# Fitting a helical minibinder to a BolA family protein

A tyrosine projects from a helix of the target, a BolA family transcriptional regulator from Gammaproteobacteria. Its ring lies between two isoleucines, amid basic and polar side chains.

Target sequence: MDPQQIEAILNDNLPLSFVKADGDGSHFQVIAVGDCFDGVSRIKKQKMIYGPLQEHISSGALHALTIKTFTEAQWQKDKKLMFPDLG

Starting minibinder, 69 residues: SNIPEFRDLMFDIMEEEYGDEVDAGVSEETGEKMAEAVANKAIAEYGDEYSPEEVEMATDFFIFFAKNL

Structure prediction before any mutation:
Amino acid sequence: MDPQQIEAILNDNLPLSFVKADGDGSHFQVIAVGDCFDGVSRIKKQKMIYGPLQEHISSGALHALTIKTFTEAQWQKDKKLMFPDLG
Amino acid sequence: SNIPEFRDLMFDIMEEEYGDEVDAGVSEETGEKMAEAVANKAIAEYGDEYSPEEVEMATDFFIFFAKNL
């Protein structure tokens, strides 16, 4: 499974303004930005991300996923500070 | 299949029972133990409404989620 497949699945299932996945073919890191995360608990954020990916996790195509979520406001404030190479 | 339904039930139970603790921060070990307790509770309460395959796949997925909390 490649990062672009992860990005496409999440964009199709969540109202995100930005998504970026990166990984080595089995371990992936995901940044997901959208106001759908505003006021949402950590468990519910994980449910929103992992749910659409369930079939790929179950098949073994995706072994590990580290997720960072942002509202739009948090992203505009923090993106250069935290992720300077997302240019 | 009803794998997404049973999976979402486990997330809802975990949010209700442990949501504040998870938001405050838990170790991976503690989060995994919470998820196992939630899965056991969901199986005991609702497992008969789903096939053994649905239960197994949703539970394995939910434990995977807990390892990545």

All structures and binding changes described here are computed from predicted interfaces, not measured. Each design adds mutations to the template, the best binder so far. Mutated residues always belong to the binder, and the residues they contact to the target.

## The two contacting helices

Design 1 combines Ile3Leu and Glu15Tyr in binder helix 1. In the template, Ile3 grazes Gln54 and Glu15 hydrogen-bonds to Ser41. The design is predicted to bind much more weakly, and no reliable complex emerges. A bulky ring may be a poor substitute for a carboxylate beside the serine, although either mutation could be responsible.

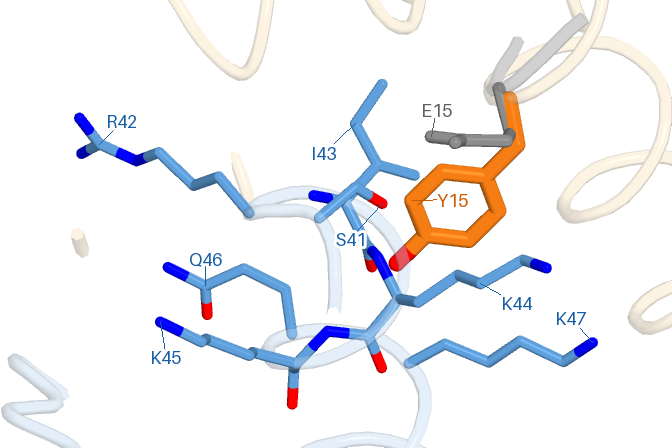
Glu15Tyr overlaid on the template's pose near target Ser41 to Lys47, with the old side chain gray, the new one orange and target residues blue. The close-ups each come from a single predicted structure, whose polar contacts are dashed; the text counts only contacts that most of the models share.

Design 2 makes Phe61Ser and Phe64Val in helix 3. Both rings rest on Tyr50 and Ile57, with Phe61 also reaching Gln54 and Phe64 reaching His63 and Ala64. The pair is predicted to be tolerated, without gain, so the template stays. Ser61 retains Ile57, and Val64 retains Tyr50 and Ile57. New contacts elsewhere, including a hydrogen bond from binder Asn68 to Tyr50, may offset the lost packing.

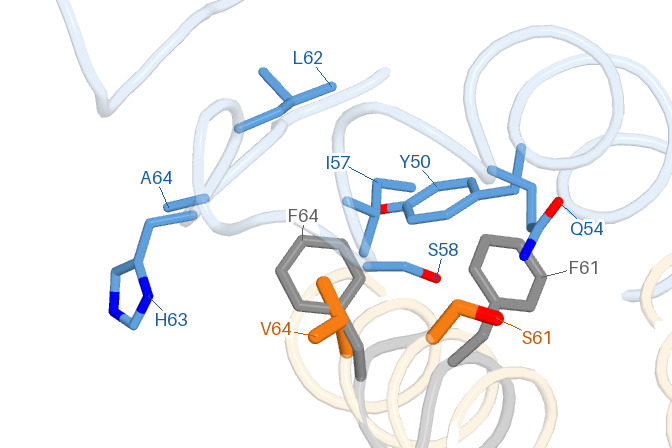
Phe61Ser and Phe64Val beside target Tyr50, Ile57, His63 and Ala64.

## Along target Lys47 and Gln54

Design 3 carries Arg7Ser, Phe11Gln and Val22Gln. Arg7 hydrogen-bonds to Gln54 and the Gly51 backbone, Phe11 lies against Lys47, and Val22 meets Arg42 and Ile43. It scores far below the template and cannot be placed with confidence. Arginine and lysine have hydrocarbon stems that suit nonpolar partners, so two polar glutamines may cover this surface poorly.

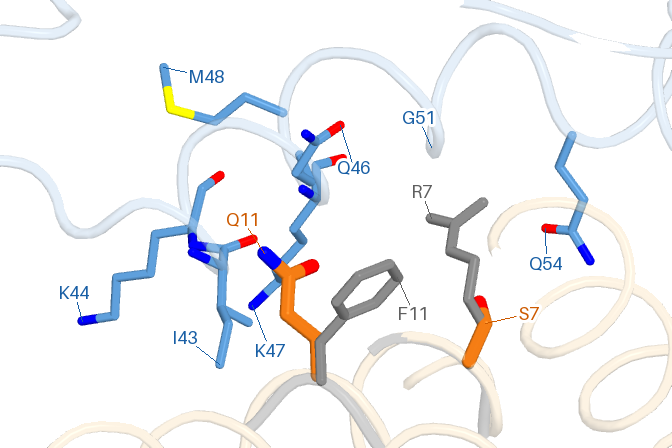
Phe11Gln and Arg7Ser overlaid on the template's pose, near target Lys47, Gly51 and Gln54.

Design 4 brings together Arg7Lys, Tyr18Leu and Leu69Asp. Arg7 has the hydrogen bonds just described, Tyr18 skims Ile43, and the Leu69 backbone bonds to Arg42. The design underperforms badly in silico, with no dependable binding geometry. The contacts single out no cause, since a backbone bond could in principle survive a side-chain change.

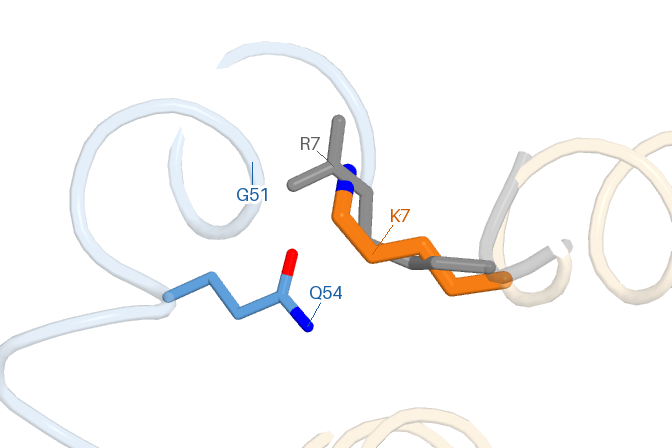
Arg7Lys overlaid on the template's pose, beside target Gly51 and Gln54.

In design 5, Phe11Met replaces the ring against Lys47, and Asp48Lys reverses a helix 2 charge that has no lasting target contact. This is expected to be a weaker binder, and its placement is uncertain. Flexible methionine may pack less firmly than phenylalanine, or the charge reversal may act indirectly.

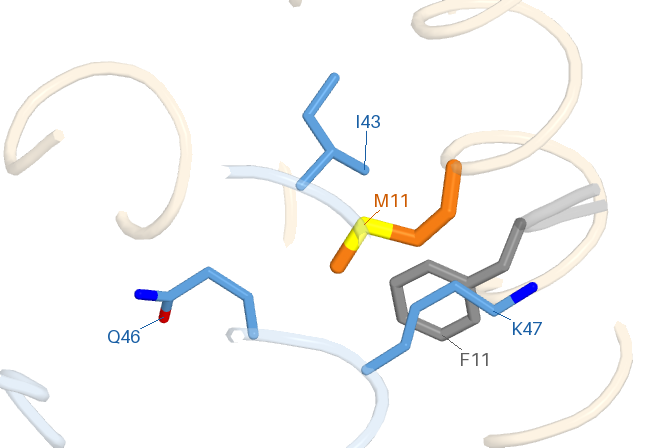
Phe11Met with target Ile43, Gln46 and Lys47.

Design 6 introduces Pro4Val, Asp12Asn and Phe64Met. Pro4 brushes Gln54, Asp12 forms a salt bridge with Lys47, and Phe64 covers Tyr50, Ile57, His63 and Ala64. The design scores below the template and yields no trustworthy complex. Neutral asparagine cannot form the salt bridge, but its effect cannot be separated from the other two.

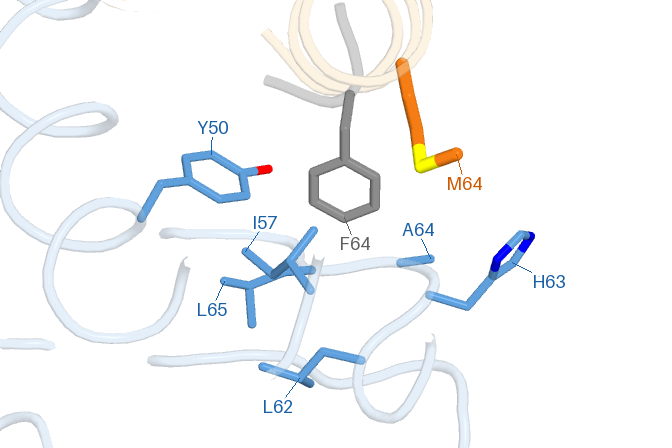
Phe64Met among target Tyr50, Ile57, His63 and Ala64.

## The target's Ser41 loop and the binder's C-terminal end

Design 7 pairs Glu15Asp, at the hydrogen bond to Ser41, with Leu69Tyr, at the backbone bond to Arg42. It scores level with the template and is not retained. Asp15 keeps the Ser41 bond and touches Ile43, while Tyr69 makes only glancing contacts. Compared with design 1, this suggests that a carboxylate at position 15 matters more than its exact reach.

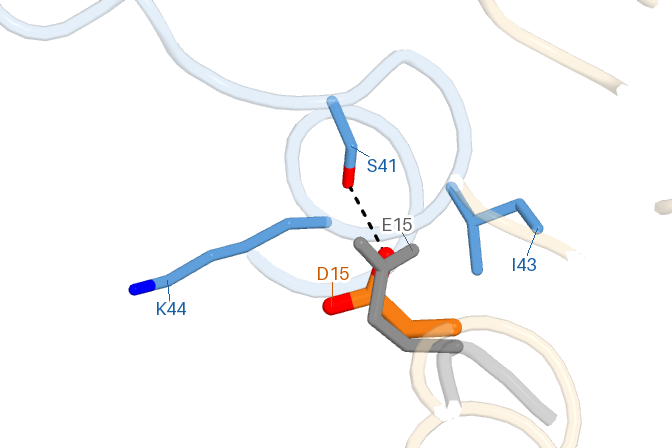
Glu15Asp beside target Ser41, Ile43 and Lys44.

Design 8 combines Pro4Ala, Phe11Ile and Phe65Met. Pro4 lies at the edge of Gln54, Phe11 on Lys47, and Phe65 across Ile43, Gln46 and Tyr50. Predicted binding is essentially unchanged, and the template stays. Ile11 still meets Lys47, and Met65 keeps Gln46 and Tyr50, so both appear to be adequate nonpolar substitutes. The salt bridge from binder Asp12 disappears, suggesting that it is dispensable here.

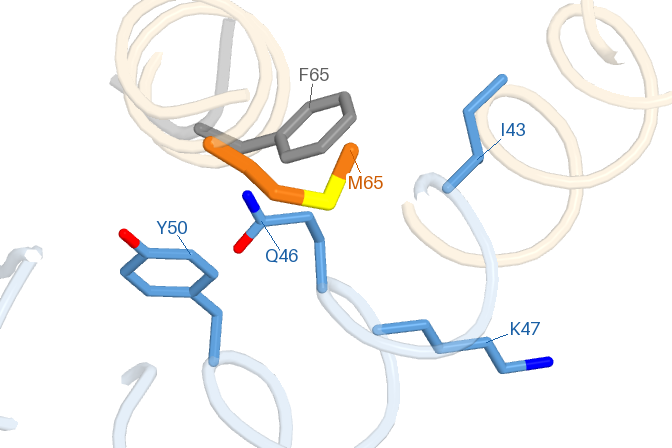
Phe65Met with target Ile43, Gln46 and Tyr50.

Design 9 makes Val22His, Phe61Met and Phe65His, altering the valine on Arg42 and Ile43 and two rings on Tyr50. It is expected to be a far weaker binder, with no well-defined position on the target. As in design 3, a larger polar residue at position 22 may fit badly, though the helix 3 mutations could contribute.

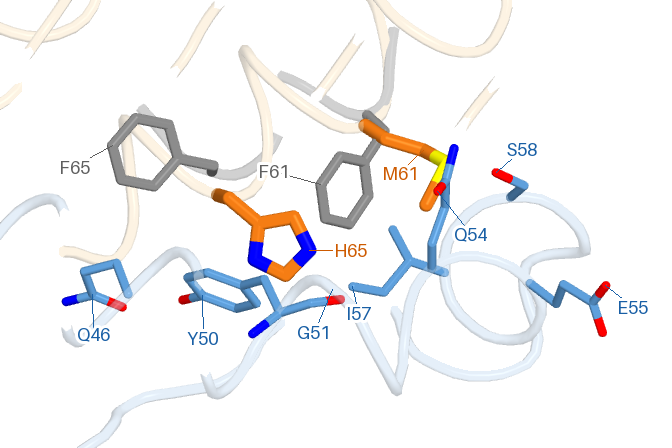
Phe65His and Phe61Met overlaid on the template's pose, near target Gln46, Tyr50 and Ile57.

In design 10, Glu15Lys changes the partner of Ser41, and Phe64His changes a ring against Tyr50, Ile57, His63 and Ala64. The combination is predicted to be severely damaging, and the complex is left unresolved. Lysine would bring positive charge toward target Arg42, Lys44 and Lys47, making repulsion a plausible cause.

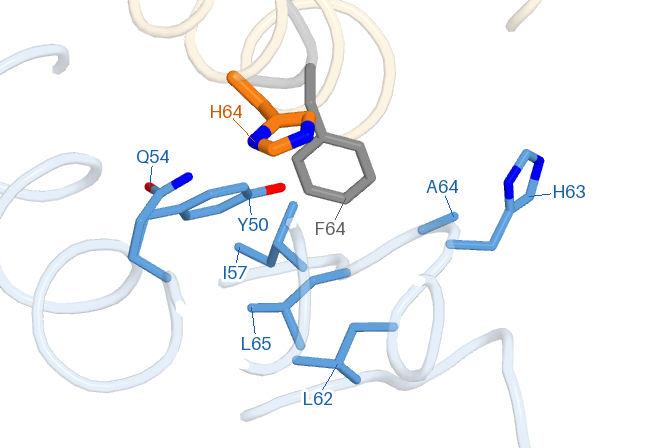
Phe64His among target Tyr50, Ile57, His63 and Ala64.

## Around target Tyr50

Design 11 carries Asp8Phe, Val55Ile and Phe65Met. Asp8 touches Lys47, Val55 has no persistent target contact, and Phe65 spans Ile43, Gln46 and Tyr50. The design is predicted to bind more tightly and becomes the template, with all three mutations. Phe8 extends across Lys47, Gly51 and Gln54, Met65 keeps Gln46 and Tyr50, and binder Arg7 leaves Gly51. Glycine's missing side chain opens a space on a helix that a flat ring can cover. Phe8 is thus the likeliest contributor, although it is not tested alone.

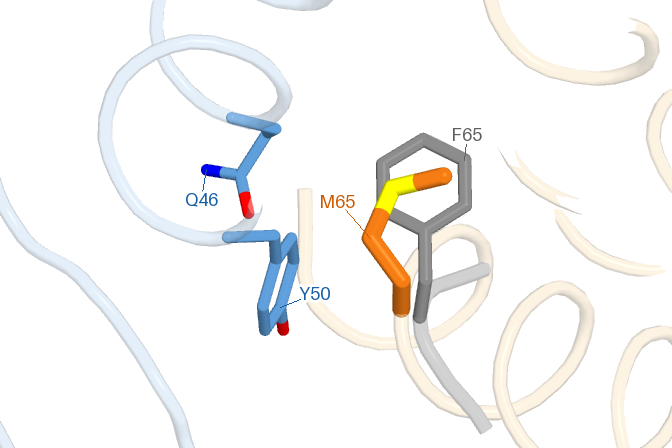
Phe65Met beside target Gln46 and Tyr50, with the earlier binder overlaid on the new pose.

Design 12 applies Phe11Asp and Met14Phe. Phe11 now contacts Gln46, Lys47 and Tyr50, while Met14 rests on Ile43. The result scores far below the template, and no convincing complex forms. Burying a carboxylate in place of a ring probably costs too much hydration, and Phe14 may crowd Ile43.

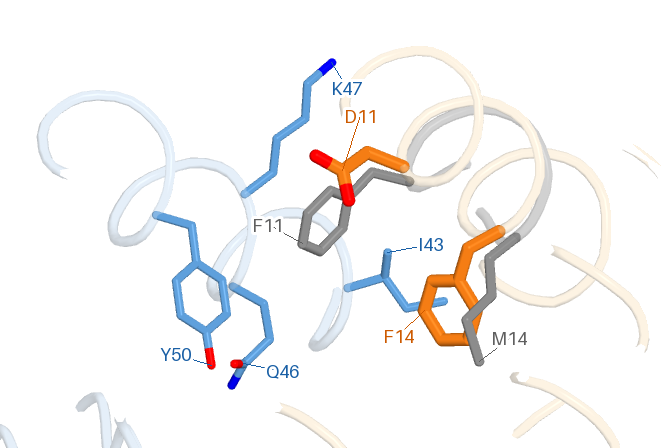
Phe11Asp and Met14Phe overlaid on the template's pose, near target Ile43, Gln46, Lys47 and Tyr50.

Design 13 joins Arg7Val to Met65Ser. Arg7 still hydrogen-bonds to Gln54, and Met65 lies against Gln46 and Tyr50. It outperforms the template in silico, and both mutations carry forward. Val7 makes no stable target contact, Ser65 touches and hydrogen-bonds to Tyr50, and binder Phe8 and Pro4 gain Tyr50 and Ile57, respectively. Smaller side chains may let the helices settle closer to the target. Losing the arginine is therefore unlikely to explain designs 3 and 4 by itself.

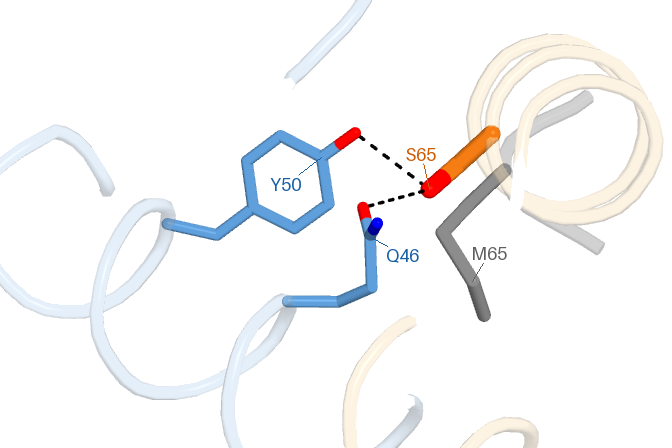
Met65Ser beside target Gln46 and Tyr50.

## Across the site, from target Ala64 to Ile43

Design 14 makes Met57Arg and Phe64Asn. Binder Met57 grazes Ser58 and Gly60, and Phe64 now sits against target His27, Ala64 and Leu65. The pair is predicted to be advantageous and enters the template. Arg57 hydrogen-bonds to the Ser58 backbone, Asn64 only brushes Ala64, and binder Phe61 gains contact with that alanine. The benefit may come from the new bond, from room made for Phe61, or from both.

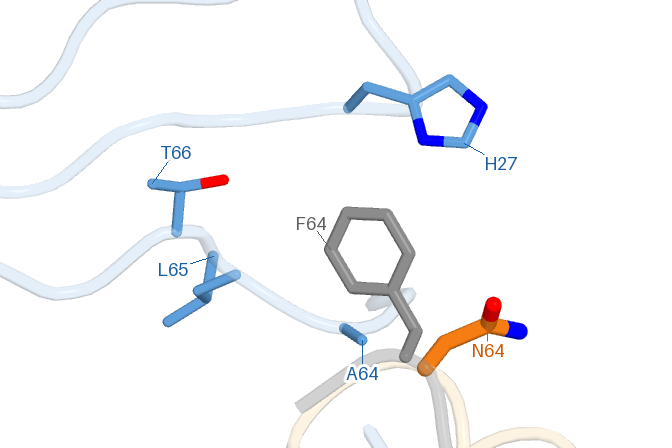
Phe64Asn near target His27, Ala64, Leu65 and Thr66.

Design 15 introduces Phe11Tyr, Gly19Ala and Asn68Gln. Phe11 nestles among Ile43, Gln46, Lys47 and Tyr50, Gly19 skims Ile43, and Asn68 meets Thr66. Binding is predicted to be much weaker. Tyr11 keeps its neighbors and even adds a hydrogen bond to Tyr50, and Gln68 keeps Thr66. However, binder Glu15 and Asp23 lose Ser41, and Phe8 loses Gly51. The added hydroxyl or the alanine methyl may nudge helix 1 out of place.

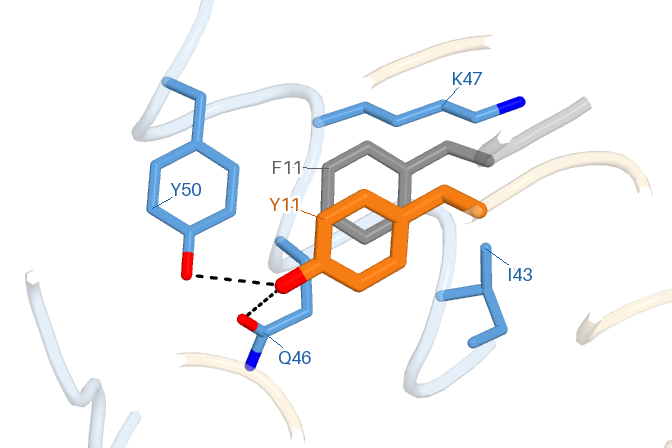
Phe11Tyr among target Ile43, Gln46, Lys47 and Tyr50.

Design 16 combines Met14Ala, at the Ile43 contact, with Phe61His, at the ring touching Tyr50, Ile57, His63 and Ala64. It underperforms the template by a wide margin in silico. Ala14 still touches Ile43, though binder Glu15 no longer does, and His61 loses Ala64 while adding hydrogen bonds to Tyr50 and the Leu62 backbone. The new polar bonds apparently fail to repay the lost hydrophobic burial.

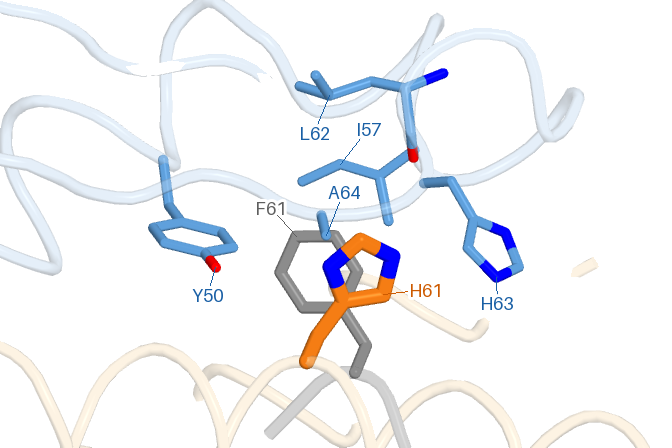
Phe61His with target Tyr50, Ile57, Leu62, His63 and Ala64.

## The whole interface

Design 14 is the best overall and is expected to be a far stronger binder than the starting protein. It carries Arg7Val, Asp8Phe, Val55Ile, Met57Arg, Phe64Asn and Phe65Ser.

Final sequence: SNIPEFVFLMFDIMEEEYGDEVDAGVSEETGEKMAEAVANKAIAEYGDEYSPEEIERATDFFINSAKNL

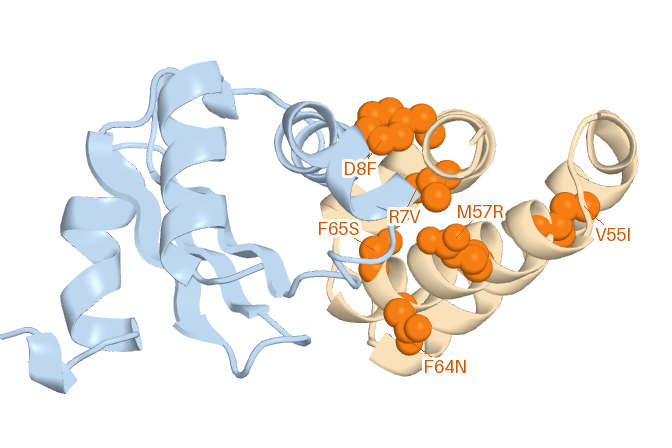
The final complex, with the target pale blue, the binder pale orange and side chains that differ from the start as orange spheres.

The predictions favor nonpolar packing around target Tyr50, supplied by phenylalanines at binder positions 8, 11 and 61. Toward target Ser41, Arg42 and Ile43, they favor methionine at 14, a carboxylate at 15 and compact valine at 22, with Asp23 bonding to the target backbone. The best-scoring combination also has smaller residues at 7, 64 and 65, and an arginine at 57 reaching target Ser58.

Because mutations come in groups, each preference remains an inference. The predictions argue against polar groups at 11, larger polar residues at 22, lysine or tyrosine at 15, marked size changes at 14, and histidine at 61, 64 or 65. Extra hydrogen bonds are not expected to help when they come at the expense of the central packing.